# An Antibody Fv Against a Fungal GSKIP Domain

The target was a GSKIP domain-containing protein from Sparassis crispa, and the binder was an antibody Fv. All structures and binding outcomes here were predicted computationally, and none was measured.

Target sequence: MASDPPDGEFLPFVYSELTNALREQEAFGIKNAAITHFSSFEAVAHVVLLEGRTVVVSLTSRGYTLGVEPERDDPDAAEPFGTTFESIEALLQCVSPMYLAARQAALSSKLGLLS

Starting design: VH: EVQLVESGGGLIQPGGSLRLSCVVSGFTVSDNLMSWIRQAPGKGLEWVSVIDTLGDTSYADSVKGRFTISRDSSQNTLYLQMNSLRAEDTAVYYCARRTLIDFAWGQGTLVTVSS VL: DIQMTQSPSPLSASVGDRVTITCQASQDIYNILNWYQQKPGKAPKLLIHDASSLEAGVPSRFSGSGSGTDFTFTISSLQPEDIATYYCQQDFSYPLTFGGGTKVEIK

Predicted starting complex, target first:
């Protein structure tokens, strides 16, 4: 059963989780993000991909969902709108080829430091 | 370095028009949530307008219908078109960039509306 | 619109004093509140976001607390360079709104 919404003095879990997940990506994996609205059950952000286009990302108890408002010349292009992902990383890997390159670069740099 | 530099302020008569510019560097204007905030001499701060990464805009009631926020990515510039100016629009106008963890402001440009 | 009521204004204190500024929102804004410092002739500078999270480079003598409708900003030991006007700002919903400001002066 879904939990009750938090009290008005506590941040909704979905807001905190989405905010933290996107902050982790700002250094390497995305250009920018902003939370646009939230409730006790859903948080929504506009995410500017490294490719320079904005996607809408929603977080609920079911996971991260790619929104339905694409900024494309071809709105019928094969975007997986409505698809739910277990993590922001999985969502970004699906929609952002430059994200994969940025993660590889960051991982290679970190391994060099550890060796 | 993130920088925001406002210009275009000056002395104008009531009913006149003025266009403010904010040239930004260190980020792309269209990848960010951008705002105008103003401060009347000796008074507090008042939010004026915002434009998000999808181009959706919002305005304070005091300026709605008279002011228009816009941007030009090729010149990396945020604009505020101010029409039907009134004495109460006299203020220093700041542009600002909002991210998940920061709210960076420019130095401001003074608009004086006086007969 | 969410009204932000800030007190005291103005405030005079001595170097080394603990300074406390309060801010009250007209409705619940969770902890989505920022604190700014504005020195004369300068743009506001964000010190604290989300009620209590210090911005990078902000001295540890600055702190914030609270949630819901009641928020507190504290300077644990006032320094001469802390002369400024301080603003709270709710970041929960548009229109974004600011407290009226607290001008802090040294006696």
């Amino acid at each position: 059963m879904a939990s009750d919404p938090p009290d008005g003095e506590f941040l909704p879990f979905v807001y905190s989780e989405l905010t933290n997940a996107l902050r982790e990506q700002e250094a390497f994996g995305i250009k920018n993000a902003a939370i646009t609205h939230f409730s006790s059950f859903e948080a929504v952000a506009h995410v500017v991909l490294l490719e320079g286009r904005t996607v809408v990302v929603s977080l609920t108890s079911r996971g991260y969902t790619l929104g339905v408002e694409p900024e494309r010349d071809d709105p019928d292009a094969a975007e997986p709108f409505g698809t739910t992902f277990e993590s922001i990383e999985a969502l970004l890997q699906c929609v952002s080829p430059m994200y994969l390159a940025a993660r590889q670069a960051a991982l290679s740099s970190k391994l060099g430091l550890l060796s | 370095e993130v920088q925001l530099v406002e210009s275009g302020g000056g002395l104008i008569q009531p009913g006149g028009s003025l266009r403010l510019s904010c040239v930004v560097s260190g980020f792309t204007v269209s990848d960010n949530l951008m705002s105008w905030i103003r401060q009347a001499p000796g008074k507090g701060l008042e939010w004026v307008s915002v434009i998000d990464t999808l181009g959706d805009t919002s305005y304070a009631d005091s300026v709605k219908g008279r002011f228009t926020i816009s941007r030009d990515s090729s010149q990396n510039t945020l604009y505020l078109q101010m029409n039907s100016l009134r004495a109460e629009d006299t203020a220093v106008y700041y542009c600002a960039r909002r991210t998940l963890i920061d709210f960076a402001w420019g130095q401001g440009t003074l608009v004086t509306v006086s007969s | 619109d969410i009204q932000m009521t800030q007190s005291p204004s103005p405030l005079s204190a001595s170097v080394g004093d603990r300074v406390t500024i309060t801010c009250q929102a007209s409705q619940d804004i969770y902890n989505i509140l920022n604190w700014y410092q504005q020195k004369p002739g300068k743009a506001p500078k964000l010190l604290i976001h989300d009620a209590s999270s210090l911005e990078a480079g902000v001295p540890s003598r600055f702190s914030g607390s609270g949630s819901g409708t009641d928020f507190t900003f504290t300077i644990s030991s006032l320094q001469p360079e802390d002369i400024a006007t301080y603003y709270c700002q709710q970041d929960f919903s548009y229109p974004l709104t600011f407290g009226g400001g607290t001008k802090v002066e040294i006696k």

Residues marked HC or LC belong to the binder's heavy or light chain, and unmarked residues to the target. Numbering runs sequentially along each chain.

In the starting model, CDR-H1 and CDR-H2 lay against the target's strands. HC Asp31 formed a salt bridge with Lys31, while HC Thr53 and HC Leu54 covered His46, Val48 and Thr54. HC Leu100, HC Ile101 and LC Asp50 met a helix around Arg23. CDR-L1 rested on a largely hydrophobic patch made of Phe10, Leu11, Pro12, Tyr15 and Phe38.

## 1. HC R98N and LC N31Q/D50N

This mutant underperformed the starting design badly in silico. It gave no reliable pose, so its contacts could not be read. HC Arg98 had only grazed Asn32, LC Asn31 had lain against Leu11, and LC Asp50 had paired with Arg23. Neutralizing that aspartate may have been costly, although the three substitutions were not separated.

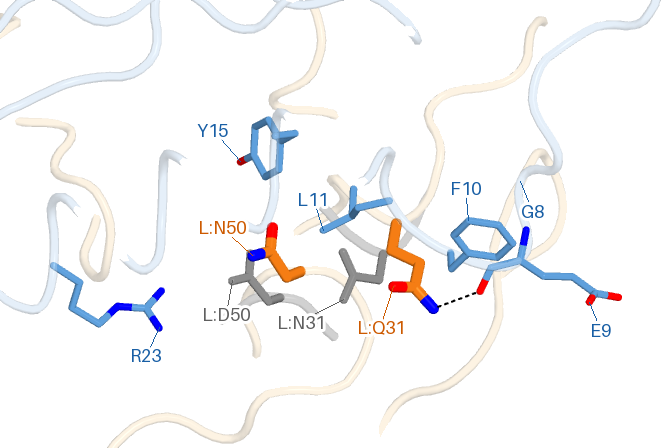
LC N31Q/D50N near Leu11 and Arg23, with old side chains gray, new ones orange and target residues blue. Dashes in these pictures mark polar contacts in a single prediction; the text counts only contacts that most of the models share.

## 2. HC D31E/L33Y

Together, these CDR-H1 substitutions were predicted to stabilize the complex, and the mutant became the running best. HC Glu31 kept the salt bridge to Lys31, the backbone hydrogen bond to Asn32 and the contact with Val48, while its longer chain also packed along Lys31. Where leucine had scarcely reached the target, HC Tyr33 lay against Ala34 and hydrogen-bonded to His46. LC Asp28 and LC Tyr30 also picked up Pro6. Extra reach plausibly helped, though neither substitution could be credited alone.

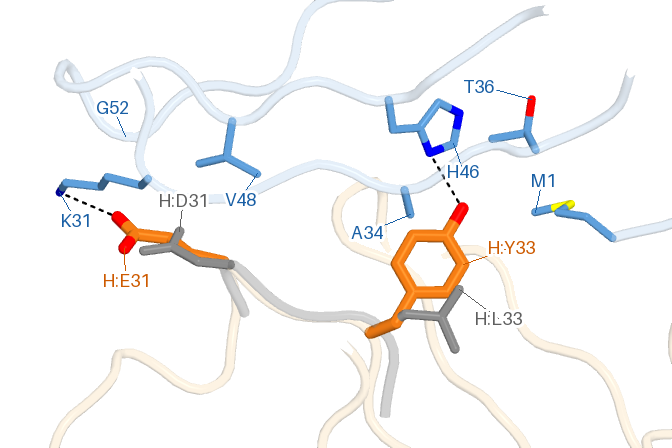
HC D31E/L33Y with Lys31, Ala34, His46 and Val48.

## 3. HC T53Y/L100I and LC Y30F

The combination was predicted to be severely damaging. No dependable pose emerged. It put a bulky ring where HC Thr53 had hydrogen-bonded to Thr54, moved the branch point of HC Leu100 beside the helix, and removed the hydroxyl of LC Tyr30. With three regions altered, the cause remained open.

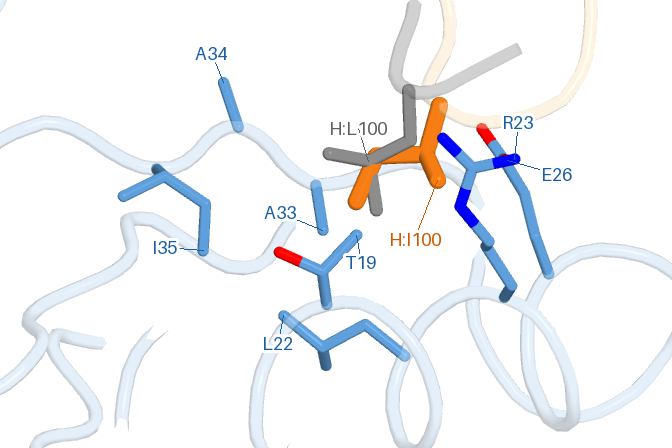
HC L100I with Leu22, Arg23, Glu26 and Ala33.

## 4. HC T53G/L54G

Two glycines in CDR-H2 were predicted to destabilize the complex greatly. The binder could not be placed with confidence. The original side chains had covered His46, Val48 and Thr54 and supplied a hydrogen bond. Glycine offers no side chain for either job and probably loosened the loop as well.

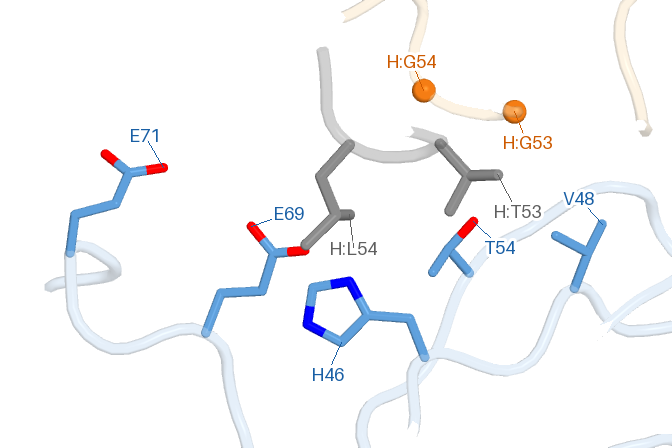
HC T53G/L54G with His46, Val48 and Thr54.

## 5. HC Y33I and LC Y94I

This pair underperformed the running best in silico. HC Ile33 still touched Ala34 but could not hydrogen-bond to His46. LC Tyr94 had packed against Met1 and shared a backbone hydrogen bond with it, whereas isoleucine found no lasting partner. The Pro6 contacts and the backbone hydrogen bond from HC Leu100 to Arg23 also disappeared. Losing either tyrosine could have contributed.

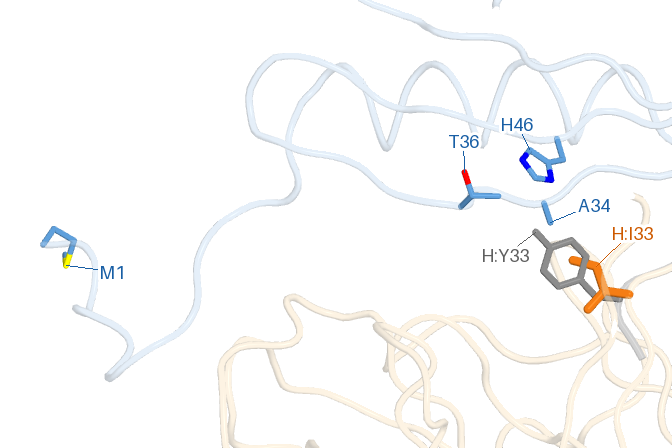
HC Y33I with Ala34, Thr36 and His46.

## 6. HC E31Q

Exchanging this acid for its amide was predicted to be highly damaging. HC Gln31 retained Val48 but lost the salt bridge and packing with Lys31, along with the backbone hydrogen bond to Asn32. The light chain also let go of Pro6. Because glutamine is nearly the same size as glutamate, this single substitution pointed to the importance of negative charge.

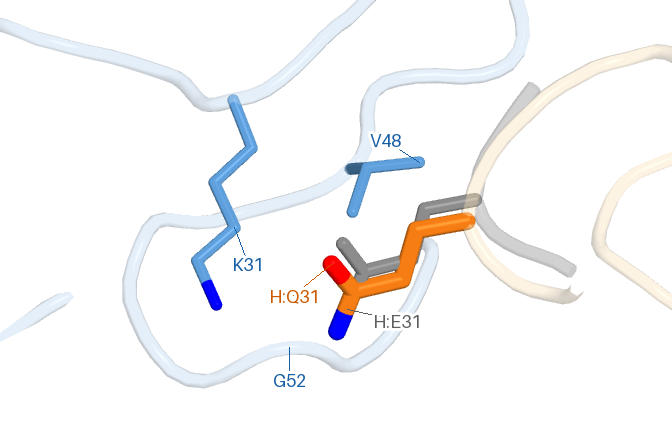
HC E31Q with Lys31, Val48 and Gly52.

## 7. HC E31D/Y33I/I101R

In silico, this mutant fell far short of the running best. Its pose shifted, and HC Asp31 made no salt bridge with Lys31, while HC Ile33 lacked the hydrogen bond to His46. HC Arg101 placed a positive charge close to Arg23, where isoleucine had simply packed. LC Phe92 gained Leu11, but repulsion and the missing polar contacts probably outweighed that.

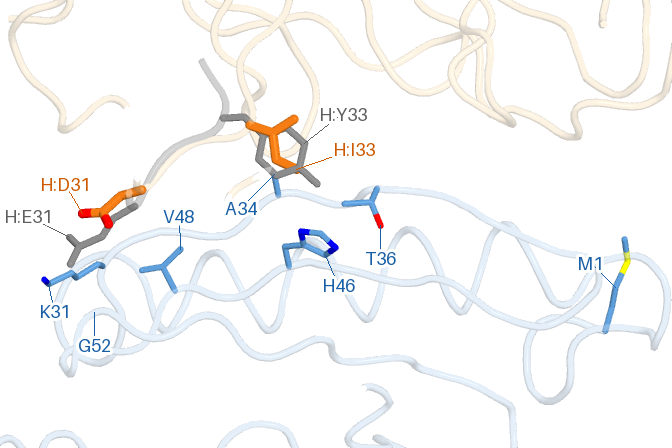
HC E31D/Y33I with Lys31, Ala34, His46 and Val48.

## 8. HC R98Y/I101R and LC Y94I

These substitutions were predicted to destabilize the complex substantially. HC Tyr98 gained a backbone hydrogen bond to Asn32, and HC Arg101 traded packing on Arg23 for a hydrogen bond to its backbone. However, LC Ile94 lost Met1, and the unchanged HC Tyr33 lost its bond to His46. New hydrogen bonds apparently did not compensate for disturbing established ones.

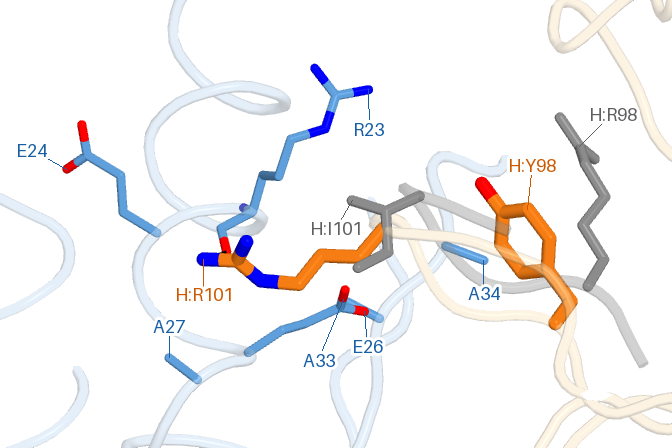
HC R98Y/I101R with Arg23, Glu26 and Ala33.

## 9. HC E31D and LC N31Y/I32L

The mutant underperformed by a wide margin in silico. HC Asp31 kept the salt bridge but no longer packed along Lys31. LC Tyr31 leaned on Leu11, which asparagine had only brushed in the running best, and LC Leu32 kept the same partners as isoleucine. LC Asp28 left Pro6 and approached the like-charged Glu9. These modest changes did not clearly explain so large a drop.

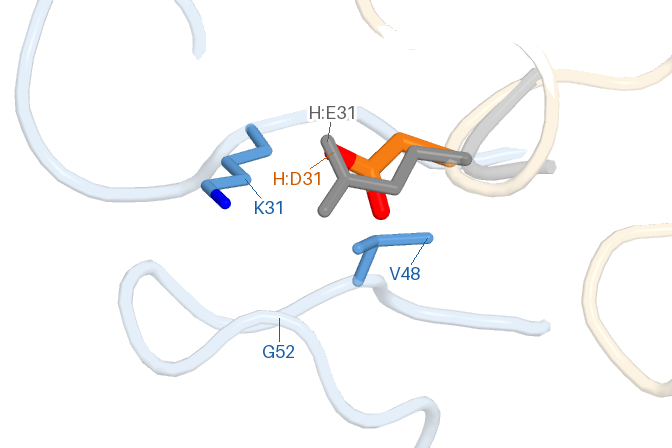
HC E31D with Lys31, Val48 and Gly52.

## 10. HC L100W

Tryptophan at this CDR-H3 position was predicted to be very damaging. It retained leucine's packing against Leu22, Arg23, Glu26 and Ala33, reached Thr19 and hydrogen-bonded to Glu26. Yet the backbone hydrogen bond to Arg23 vanished, neighboring HC Ile101 lost Arg23, and the light chain lost Pro6. The large ring may have improved its own contacts by displacing the rest of the binder.

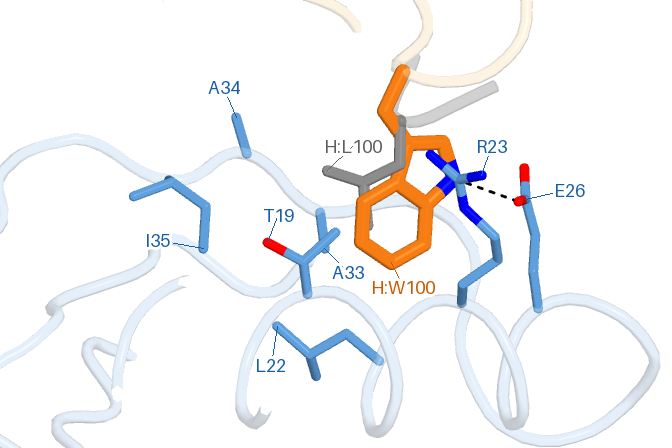
HC L100W with Thr19, Leu22, Arg23, Glu26 and Ala33.

## 11. HC E31R

Reversing this charge was predicted to destabilize the complex severely. No trustworthy pose was found. Arginine would confront Lys31 with a like charge where glutamate had formed a salt bridge, supporting the inference from glutamine that this position favored an acid.

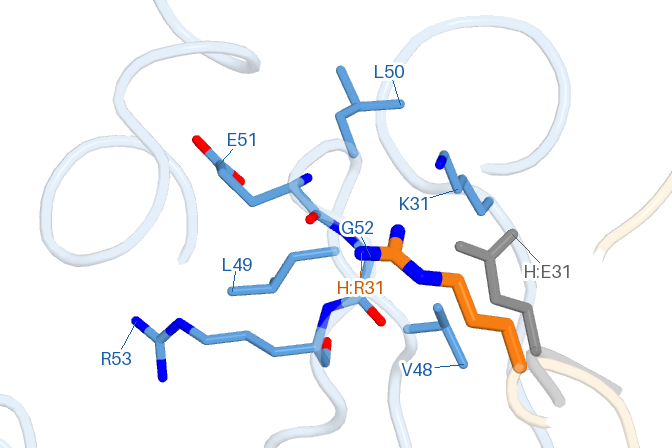
HC E31R laid onto the earlier design's pose, with Lys31, Val48 and Glu51.

## 12. HC Y33F and LC Y30A

This mutant greatly underperformed in silico. HC Phe33 packed against Ala34, Thr36 and His46 but lacked the hydroxyl for a hydrogen bond. LC Tyr30 had spread across Pro6, Phe10, Leu11, Pro12 and Phe38, whereas alanine hardly reached even Phe38. Uncovering that patch seemed the larger loss, although the missing hydroxyl may also have mattered.

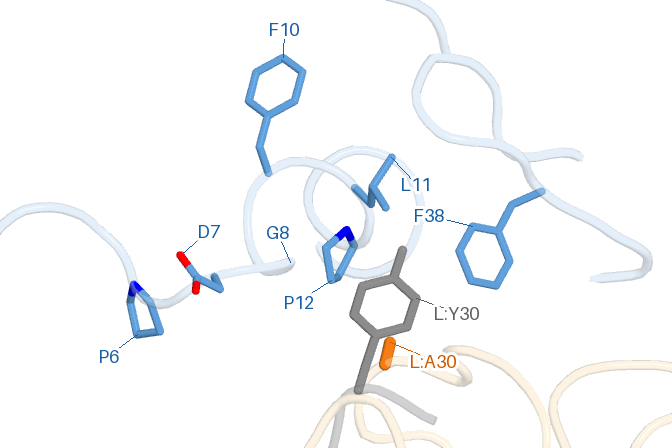
LC Y30A with Pro6, Phe10, Leu11, Pro12 and Phe38.

## 13. HC T53S

Removing one methyl group was predicted to be strongly damaging. The mutant yielded no convincing pose. Serine keeps a hydroxyl that could in principle bond to Thr54, so threonine's methyl probably mattered, either by packing against Val48 or by holding the hydroxyl in position.

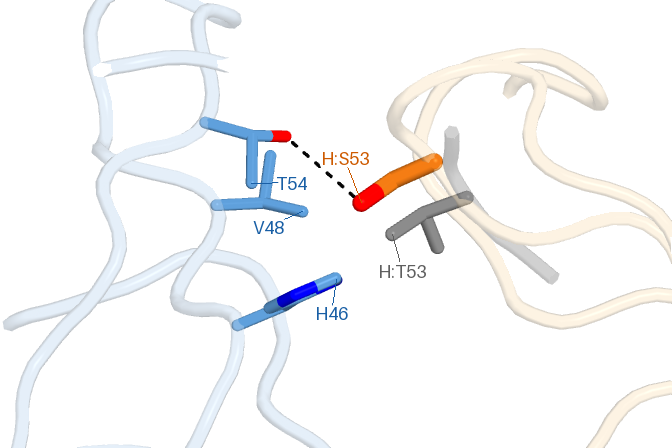
HC T53S with His46, Val48 and Thr54.

## 14. HC E31Y and LC D50E

A large destabilization of the complex was predicted for this pair. Its placement was too uncertain to assign contacts. Tyrosine removed the charge facing Lys31, while glutamate lengthened the acid facing Arg23. The earlier HC position 31 mutants made tyrosine a likely culprit, leaving the effect of LC D50E unknown.

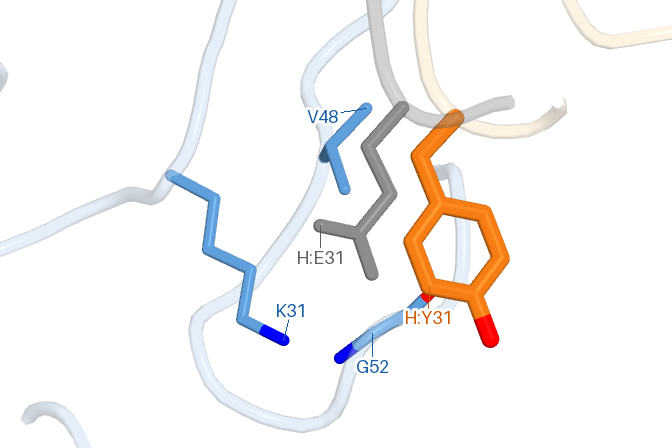
HC E31Y with Lys31, Val48 and Gly52.

## 15. HC N32Y and LC N31V/I32L

This mutant outperformed the running best in silico and replaced it. HC Tyr32 packed against the target's Asn32 instead of hydrogen-bonding to it. LC Val31 settled on Leu11, a suitable partner for a small hydrophobic side chain, and LC Leu32 still met Leu11, Tyr15 and Phe38. LC Tyr30 gained Gly8, and LC Ser67 reached Glu9.

Better packing was a plausible explanation, but no substitution was isolated. The Pro6 contacts and the backbone hydrogen bond from HC Leu100 to Arg23 were lost here too, so neither appeared essential.

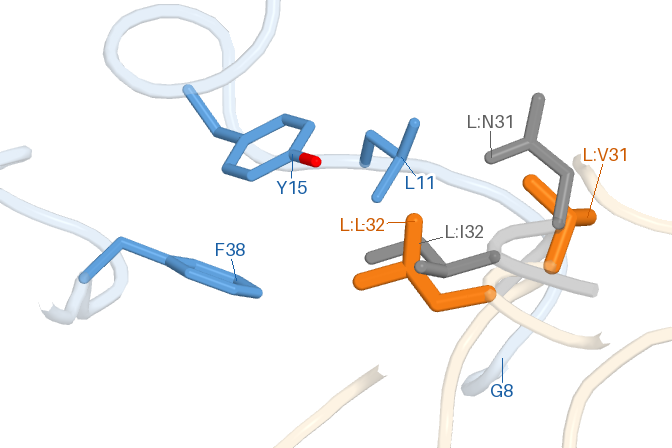
LC N31V/I32L with Gly8, Leu11, Tyr15 and Phe38.

## 16. HC I101D

Aspartate here was predicted to be advantageous, and the substitution was carried forward. HC Asp101 preserved the packing against Arg23 and added a salt bridge, while LC Ser67 lost Glu9. Charge complementarity probably explained the gain, consistent with the poor results of both mutants that carried arginine here.

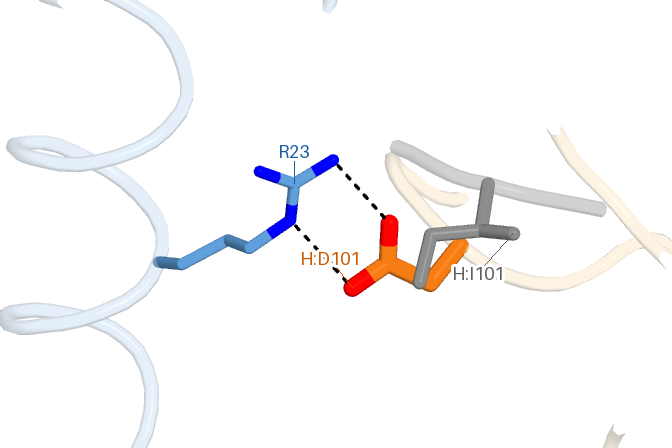
HC I101D with Arg23.

## The final design

Mutant 16 was the best overall and far outperformed the starting design in silico, with a confidently predicted interface. It carried HC D31E/N32Y/L33Y/I101D and LC N31V/I32L.

Final design: VH: EVQLVESGGGLIQPGGSLRLSCVVSGFTVSEYYMSWIRQAPGKGLEWVSVIDTLGDTSYADSVKGRFTISRDSSQNTLYLQMNSLRAEDTAVYYCARRTLDDFAWGQGTLVTVSS VL: DIQMTQSPSPLSASVGDRVTITCQASQDIYVLLNWYQQKPGKAPKLLIHDASSLEAGVPSRFSGSGSGTDFTFTISSLQPEDIATYYCQQDFSYPLTFGGGTKVEIK

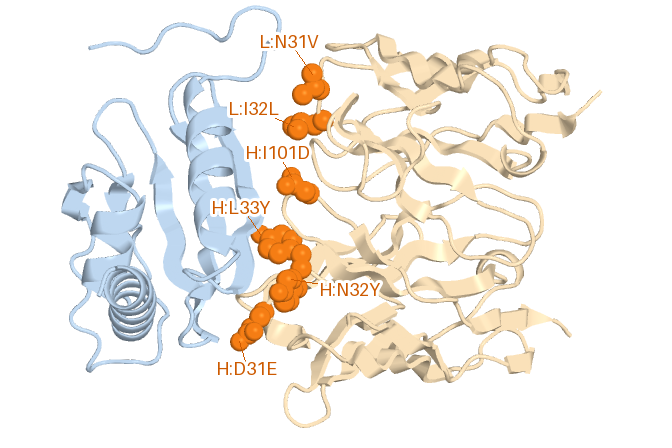
The whole final complex, with the target pale blue, the binder pale orange and side chains that differ from the start as orange spheres.

## What the target wants

The predictions favored acids opposite the target's two basic residues at the interface: HC Glu31 against Lys31, and HC Asp101 alongside LC Asp50 against Arg23. Single substitutions supported the two heavy-chain acids, while LC Asp50 was never tested alone.

On the strands, the models preferred HC Thr53, with both its methyl and hydroxyl, against Val48 and Thr54. The best design also placed HC Leu54 over His46 and Thr54, HC Tyr32 against Asn32, and HC Tyr33 within hydrogen-bonding reach of His46. Beside the helix, HC position 100 favored leucine over tryptophan. The hydrophobic patch around Leu11 and Phe38 was covered by aromatic LC Tyr30 and LC Phe92 and by aliphatic LC Val31 and LC Leu32.

The predictions argued against neutral or positive residues facing Lys31, arginine beside Arg23, excess bulk at HC position 100, and trimming HC Thr53 or, less certainly, LC Tyr30.